# An antibody Fv against a TfoX N-terminal domain-containing protein

The target is a TfoX N-terminal domain-containing protein from Actinomycetes. Its binding site lies mainly on helices near the two ends of the sequence and on adjoining loops. All structures and binding effects here are computational predictions, with no experimental measurements behind them.

Target: MTAPDSDARALLASRIRALLTTQPNVRERTMFGGVSFMVDERMAVAAGRDGDLLVRTNPDDYQAHLERGAVQAEMGNNRPMGRGWLKVPAAALASESELGFWLEIGLQSGSLRD

Starting Fv: VH: EVKLEESGGGLVQPGGSMKLSCAASGFFFELVGIDWVRQSPEKGLEWVAEIEITEVSGAIHYAESVKGRFTVSRDDSKSSVYLQMNSLRAEDTGIYYCSGALRAYWGQGTLVTVSA VL: QVVLTQSPGIMSASPGEKVTITCSASSSVGRMYWFQQKPGTSPKLWIYSTSKLASGVPARFRGSGSGTSYSLTISRMEAEDAATYYCQQLSSDFKTFGGGTKLEIK

Predicted starting complex, target first:
């Protein structure tokens, strides 16, 4: 399934793919609004159309991640997605180390193996 | 297959200059940042510099020990990163690696010897 | 700049022994990375994000820690585990490595 990609979404998805090549349990899926990366059939992260990253998080860590620079994730009609989800603005992802950090959070939170 | 290969090392006198190259093969070069890391018996592994992907920022950062003397650059059309090293000192001696994708990939290293 | 101090610098272990290598940071860091290096080869990413094993790393390895104190543990030493192990932090602009721990087989 293909949906029209923005240049920002496609670039972010390609960067994620390149960084996760050593993760054998990660699968890529095209889903509504973006490209998702799955662990154990649970979405770990997704590339959004503006180059923002959607990240699954442990709700207990939600506030700490907001303080680090993530923001509340929203779905259509500006509805919050709850404390298990964060959005990381594209500007923060210019740093590869920051992208790596958020990918690790999503992978840890999506994994059924800890 | 993704490969990184360093070249350009050799013997140089203190105060001299040398340029190292890191050539990548594979699709991901323009999608990942590249780091230079050096290794010596005295200090072990030492991070030297990084350069981010051009399309996002092209940001460059240096270790304090080399700032002002070393310059990193990248040429995406040649899938290459360069390290221009000036005002070399004996303590710059070591094996220089390039590494990419958050250190998941490493080249074989190139030896730089700074000796009178 | 964050300084990483590894302990011990050198150690030996017999096959089957539990091995613990530590990495202490001069100020708090959020996560630790570990590399294995054998003579004549490049370093390999071994443990990332404190506790996650890189691809192909045997399950006998474990990473743990937080704040200023981190460790790499081998539950049962095997001969192929003899190598030098380096820790690295990425929490600051300076991506500091520890001084290394050389692990030898008895």

Numbering is sequential along each chain. Antibody residues carry a VH or VL prefix, and unprefixed residues belong to the target. Each candidate is built on and compared with the baseline, the best design so far.

## Around L19, R15 and E104

The first candidate combines VH A101->V in CDR3, where alanine grazes L19 and E96, with VL M32->I in CDR1, which has no stable target contact. Predicted binding is much stronger, and this becomes the baseline. The valine packs against L19, while VL I32 stays off the target and VL S49 loses its hydrogen bond to E104. Better hydrophobic contact with L19 is the likeliest explanation, although the changes are not tested separately.

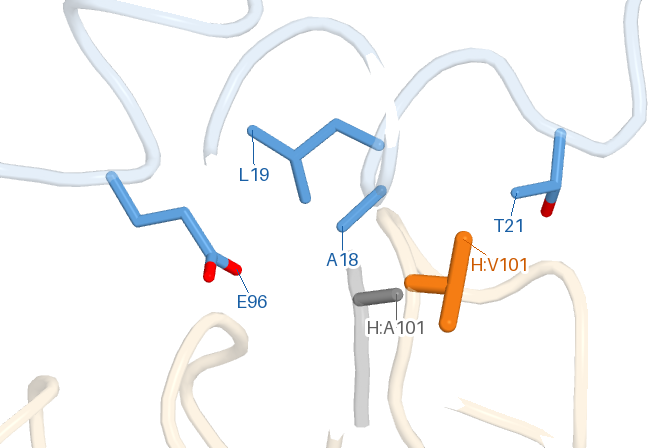
VH A101->V near target L19 and E96, with the old side chain gray, the new one orange and target residues blue. These views use one predicted model apiece and draw its polar contacts as dashes; the text follows the consensus of the predictions, so the two can differ.

Next, VH I53->W and VL S49->N replace CDR2 residues that rest on R15 and E104, respectively. The pair is predicted to be strongly deleterious. No reliable pose emerges, perhaps because one or both larger side chains do not fit.

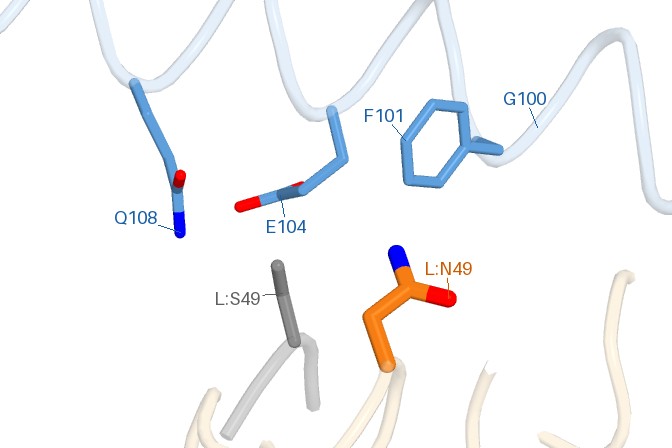
VL S49->N near target F101, E104 and Q108.

VL R31->L replaces a CDR1 arginine that packs on F101 and forms a salt bridge with E104, but lies near the like-charged R68. With it, VL Y48->F removes a framework hydroxyl bonded to Q23. The combination is predicted to be neutral and is not kept. The leucine contacts F101, E104 and I105, the phenylalanine rests on Q23, and VL S49 and VL K52 gain hydrogen bonds to E104 and S111. These gains may offset the lost polar contacts.

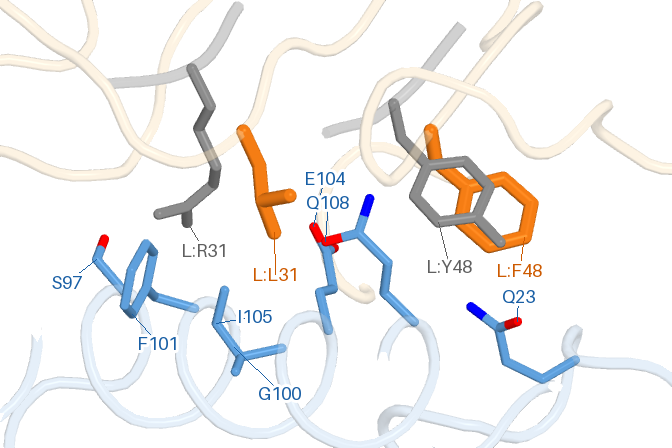
VL R31->L and VL Y48->F near target Q23, F101, E104 and I105.

## VH CDR1, VH CDR2 and the VL contacts

VH L31->M alters a CDR1 contact with S14 and A18, and VH V56->W a CDR2 contact with R15 and A94. This candidate is predicted to bind far worse. Its placement is uncertain, and the bulk of tryptophan is one possible cause.

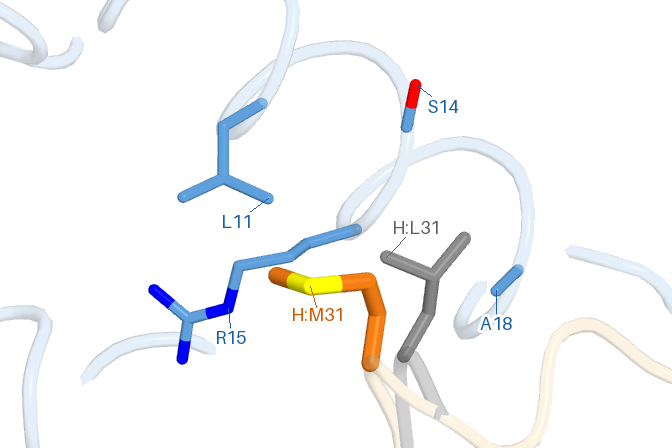
VH L31->M near target S14 and A18, overlaid on the baseline pose.

VH E52->K reverses the charge of a CDR2 glutamate that packs on S95 and E96 and hydrogen-bonds to the E96 backbone, despite their like charges. It is paired with VL Y33->K, at a CDR1 tyrosine that packs on and hydrogen-bonds to E104. The modelled interaction gets much weaker, with no dependable pose. Lysines facing acidic residues look attractive, but apparently cannot replace the existing contacts.

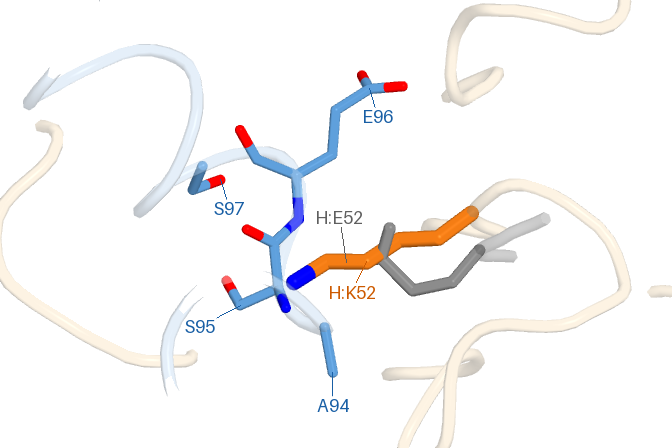
VH E52->K near target S95 and E96, overlaid on the baseline pose.

VH E52->Q instead neutralizes the glutamate beside E96, while VH V56->L lengthens the side chain on R15 and A94. Predicted binding is weaker. The leucine additionally reaches L11, but the glutamine only brushes A94 and E96. The lost backbone hydrogen bond may matter more than the relief of charge repulsion.

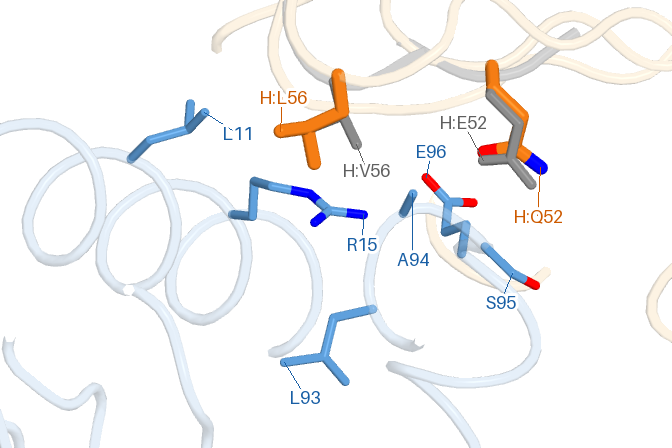
VH E52->Q and VH V56->L near target L11, R15, A94 and E96.

Another candidate joins VH E52->K to VL Y33->I, again replacing partners of E96 and E104. It is predicted to destabilize the complex severely, and cannot be placed with confidence. Isoleucine cannot supply the tyrosine's hydrogen bond, though the lysine could also be responsible.

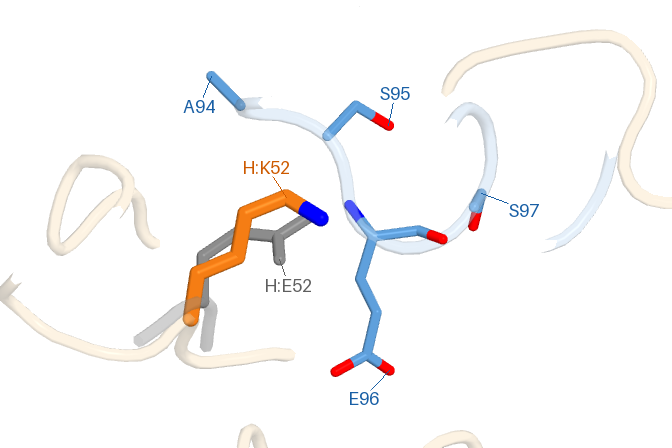
VH E52->K near target A94, S95 and E96, overlaid on the baseline pose.

VH L31->I shifts the branch point of the side chain on S14 and A18, and VL S49->N enlarges the one on E104. Predicted binding is far weaker, and the pose is unresolved. Both candidates carrying this asparagine fare similarly, which casts suspicion on it without isolating it.

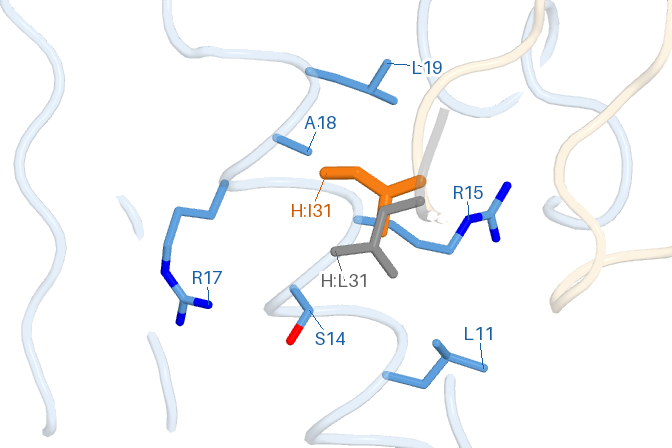
VH L31->I near target S14, R15 and A18, overlaid on the baseline pose.

VH I53->Y puts a ring at the R15 contact, while VL Y48->T removes the ring whose hydroxyl bonds to Q23. The result is predicted to be strongly deleterious. The new tyrosine packs on and hydrogen-bonds to R15, but the threonine scarcely reaches E104, and VL R31 loses its salt bridge. Since phenylalanine was tolerated at VL 48, that position may need a ring more than a hydroxyl.

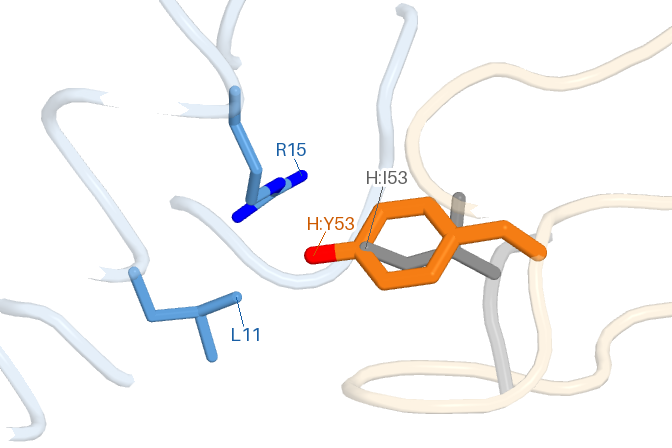
VH I53->Y near target L11 and R15.

Three changes come together next: VH V32->T, which lightly touches A18, L19 and E96; VH L102->F, a CDR3 contact with L19 and G100; and VL K95->P, which grazes S97 from CDR3. The modelled interaction gets far weaker and no convincing pose is found. Altered packing near L19 or a proline-constrained loop could each contribute.

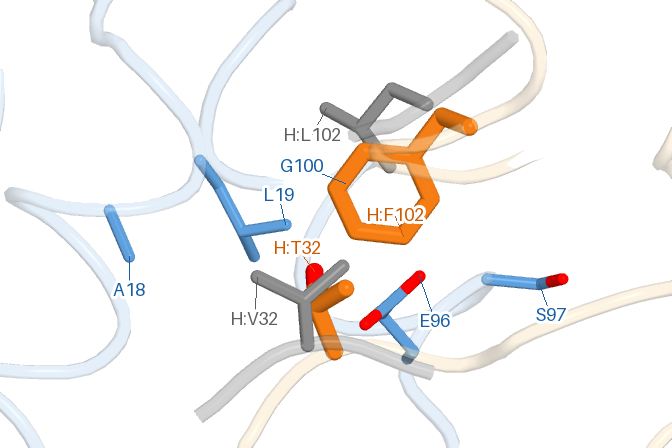
VH V32->T and VH L102->F near target A18, L19 and G100, overlaid on the baseline pose.

## The rim of the site

VH Y105->L replaces a CDR3 tyrosine resting on T22, and VL G30->D adds a charge at a CDR1 position with no lasting contact. This candidate is predicted to bind better and becomes the baseline. The aspartate forms a salt bridge with R68, plausibly the main benefit, while the leucine sits clear of the target. VH V32, VH V101 and VL S55 gain packing on A18, T21 and P24, respectively, and VL Y48 loses its bond to Q23.

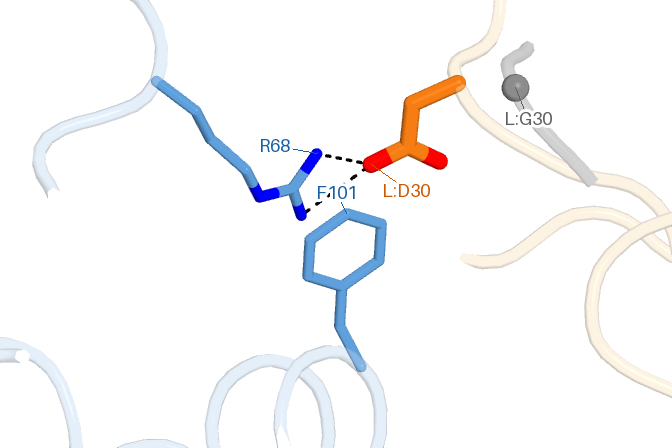
VL G30->D near target R68 and F101.

The following candidate carries VH F28->S, which skims A18 from CDR1, and the CDR2 changes VH E55->R and VL K52->N, which lie against L11 and Q108. The set is predicted to be beneficial and is carried forward. All three positions keep their contacts. Elsewhere, VH F27 gains T21 and VL S49 trades a hydrogen bond to Q108 for one to E104, while VH L31 leaves A18 and VL R31 loses its salt bridge. These shifts do not clearly explain the gain.

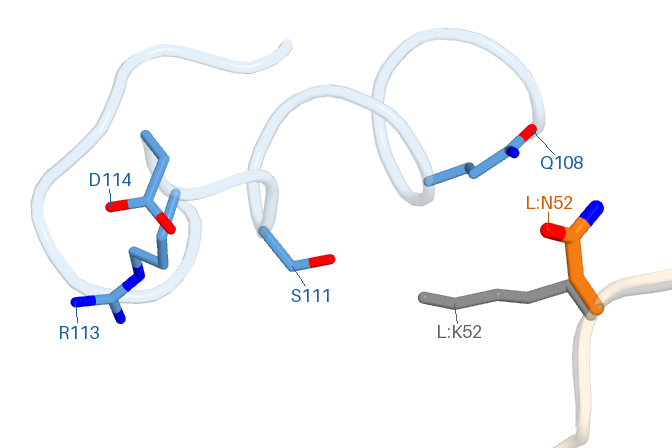
VL K52->N near target Q108 and S111.

## The helical face and its neighbours

VH V32->M lengthens a side chain on A18 and L19, while VH L102->V shortens another on L19. The pair is predicted to destabilize the complex greatly, leaving no trustworthy pose. Packing around L19 seems to depend on shape as well as hydrophobicity.

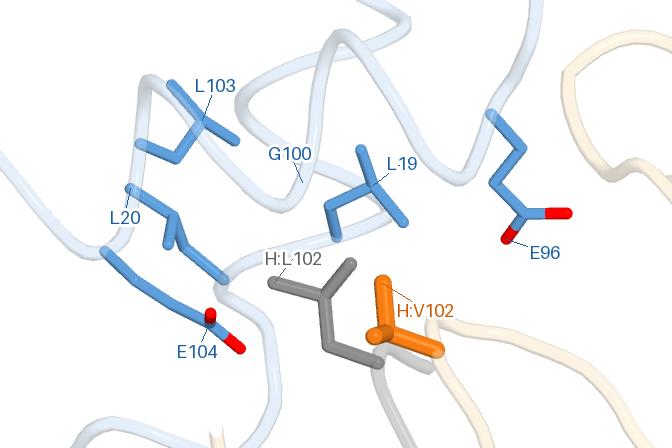
VH L102->V near target L19, L20 and G100.

VH E30->F alters a position without a stable contact, VH G33->Y replaces a glycine whose backbone bonds to E96, and VH V101->S alters the contact with L19, T21 and T22. Predicted binding is much weaker, with no settled pose. Crowding at the former glycine and loss of the valine's packing are both plausible causes.

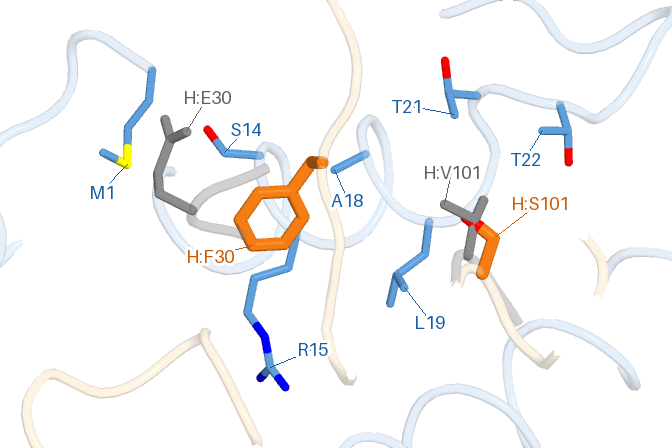
VH E30->F and VH V101->S near target A18, L19, T21 and T22, overlaid on the baseline pose.

VH I53->P replaces the isoleucine on R15, and VH L105->Y restores the starting residue at a position now out of contact. The candidate is predicted to bind worse. Tyrosine regains T22, but proline leaves R15 and barely meets E96. VH F27 and VH V101 lose T21, and VH V32 loses A18, suggesting a poorer fit along this helix.

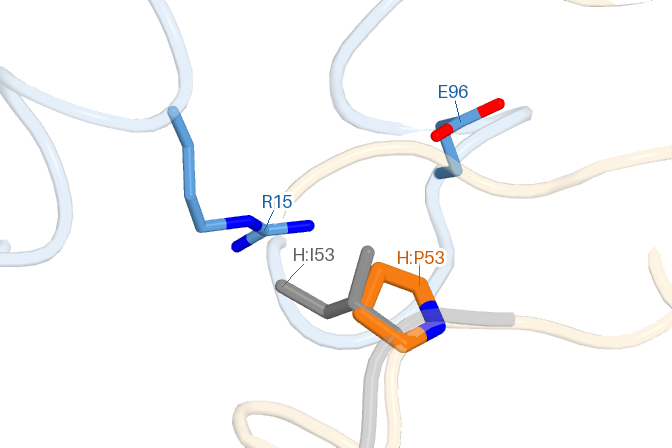
VH I53->P near target R15 and E96.

VH L102->T and VL Y33->K replace partners of L19 and E104, respectively. The modelled interaction gets much weaker. The pose shifts, the threonine loses touch with the target, and the lysine hardly contacts E104. That glutamate also loses its salt bridge with VH R103 and its hydrogen bond with VL S49, so the original pair may help hold neighbouring contacts in place.

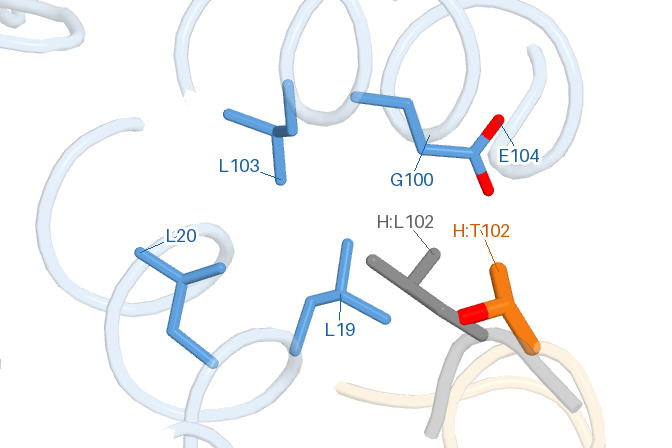
VH L102->T near target L19, G100 and L103.

VH G33->P affects the backbone bond to E96, VL Y48->D the packing on E104, and VL S55->P a CDR2 contact with P24. Together they are predicted to be highly deleterious, and the pose is indeterminate. Proline lacks a backbone hydrogen to donate, and aspartate may repel E104.

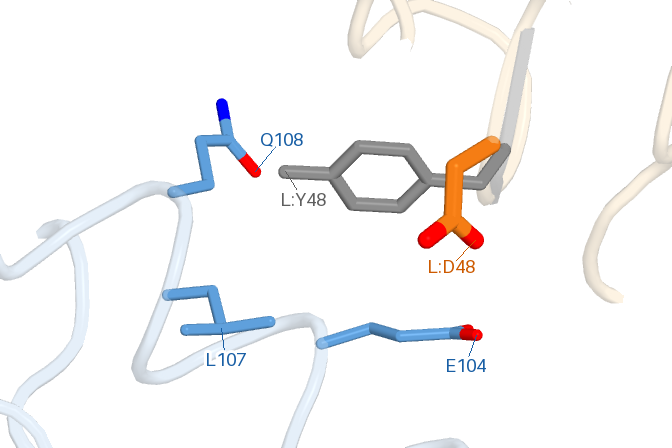
VL Y48->D near target E104, L107 and Q108, overlaid on the baseline pose.

## The interface as a whole

The best design carries VH F28->S, VH E55->R, VH A101->V, VH Y105->L, VL G30->D, VL M32->I and VL K52->N. It is predicted to bind far better than the starting Fv, with a confidently modelled interface.

Best design: VH: EVKLEESGGGLVQPGGSMKLSCAASGFSFELVGIDWVRQSPEKGLEWVAEIEITRVSGAIHYAESVKGRFTVSRDDSKSSVYLQMNSLRAEDTGIYYCSGVLRALWGQGTLVTVSA VL: QVVLTQSPGIMSASPGEKVTITCSASSSVDRIYWFQQKPGTSPKLWIYSTSNLASGVPARFRGSGSGTSYSLTISRMEAEDAATYYCQQLSSDFKTFGGGTKLEIK

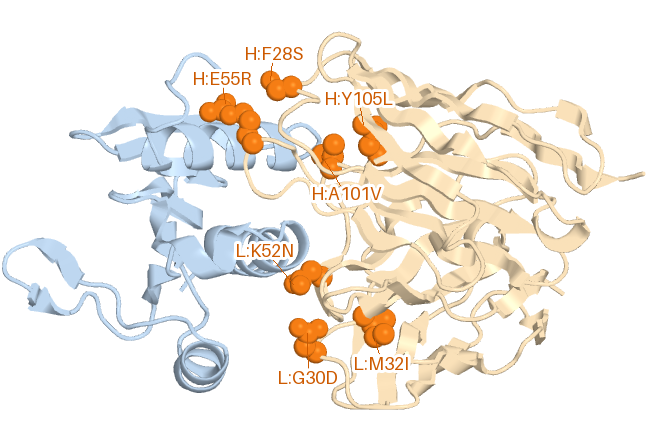
The whole complex, with the target pale blue, the Fv pale orange and side chains that differ from the start as orange spheres.

Because changes came in groups, preferences at single positions are inferences. The predictions favor medium-sized aliphatic side chains along the helix bearing R15 and L19: VH V32, VH V101 and VH L102 around L19, and VH L31, VH I53 and VH V56 around R15. At E96, they favor keeping the hydrogen bonds from VH G33 and VH E52, despite the like charge. E104 is best met by VL Y33, a small VL S49, a ring at VL 48 and the positive VH R103, while an acid at VL 30 complements R68.

The predictions argue against new aromatic bulk at VH 33, VH 53, VH 56 or VH 102, proline at contact positions, and lysines introduced at the cost of existing hydrogen bonds.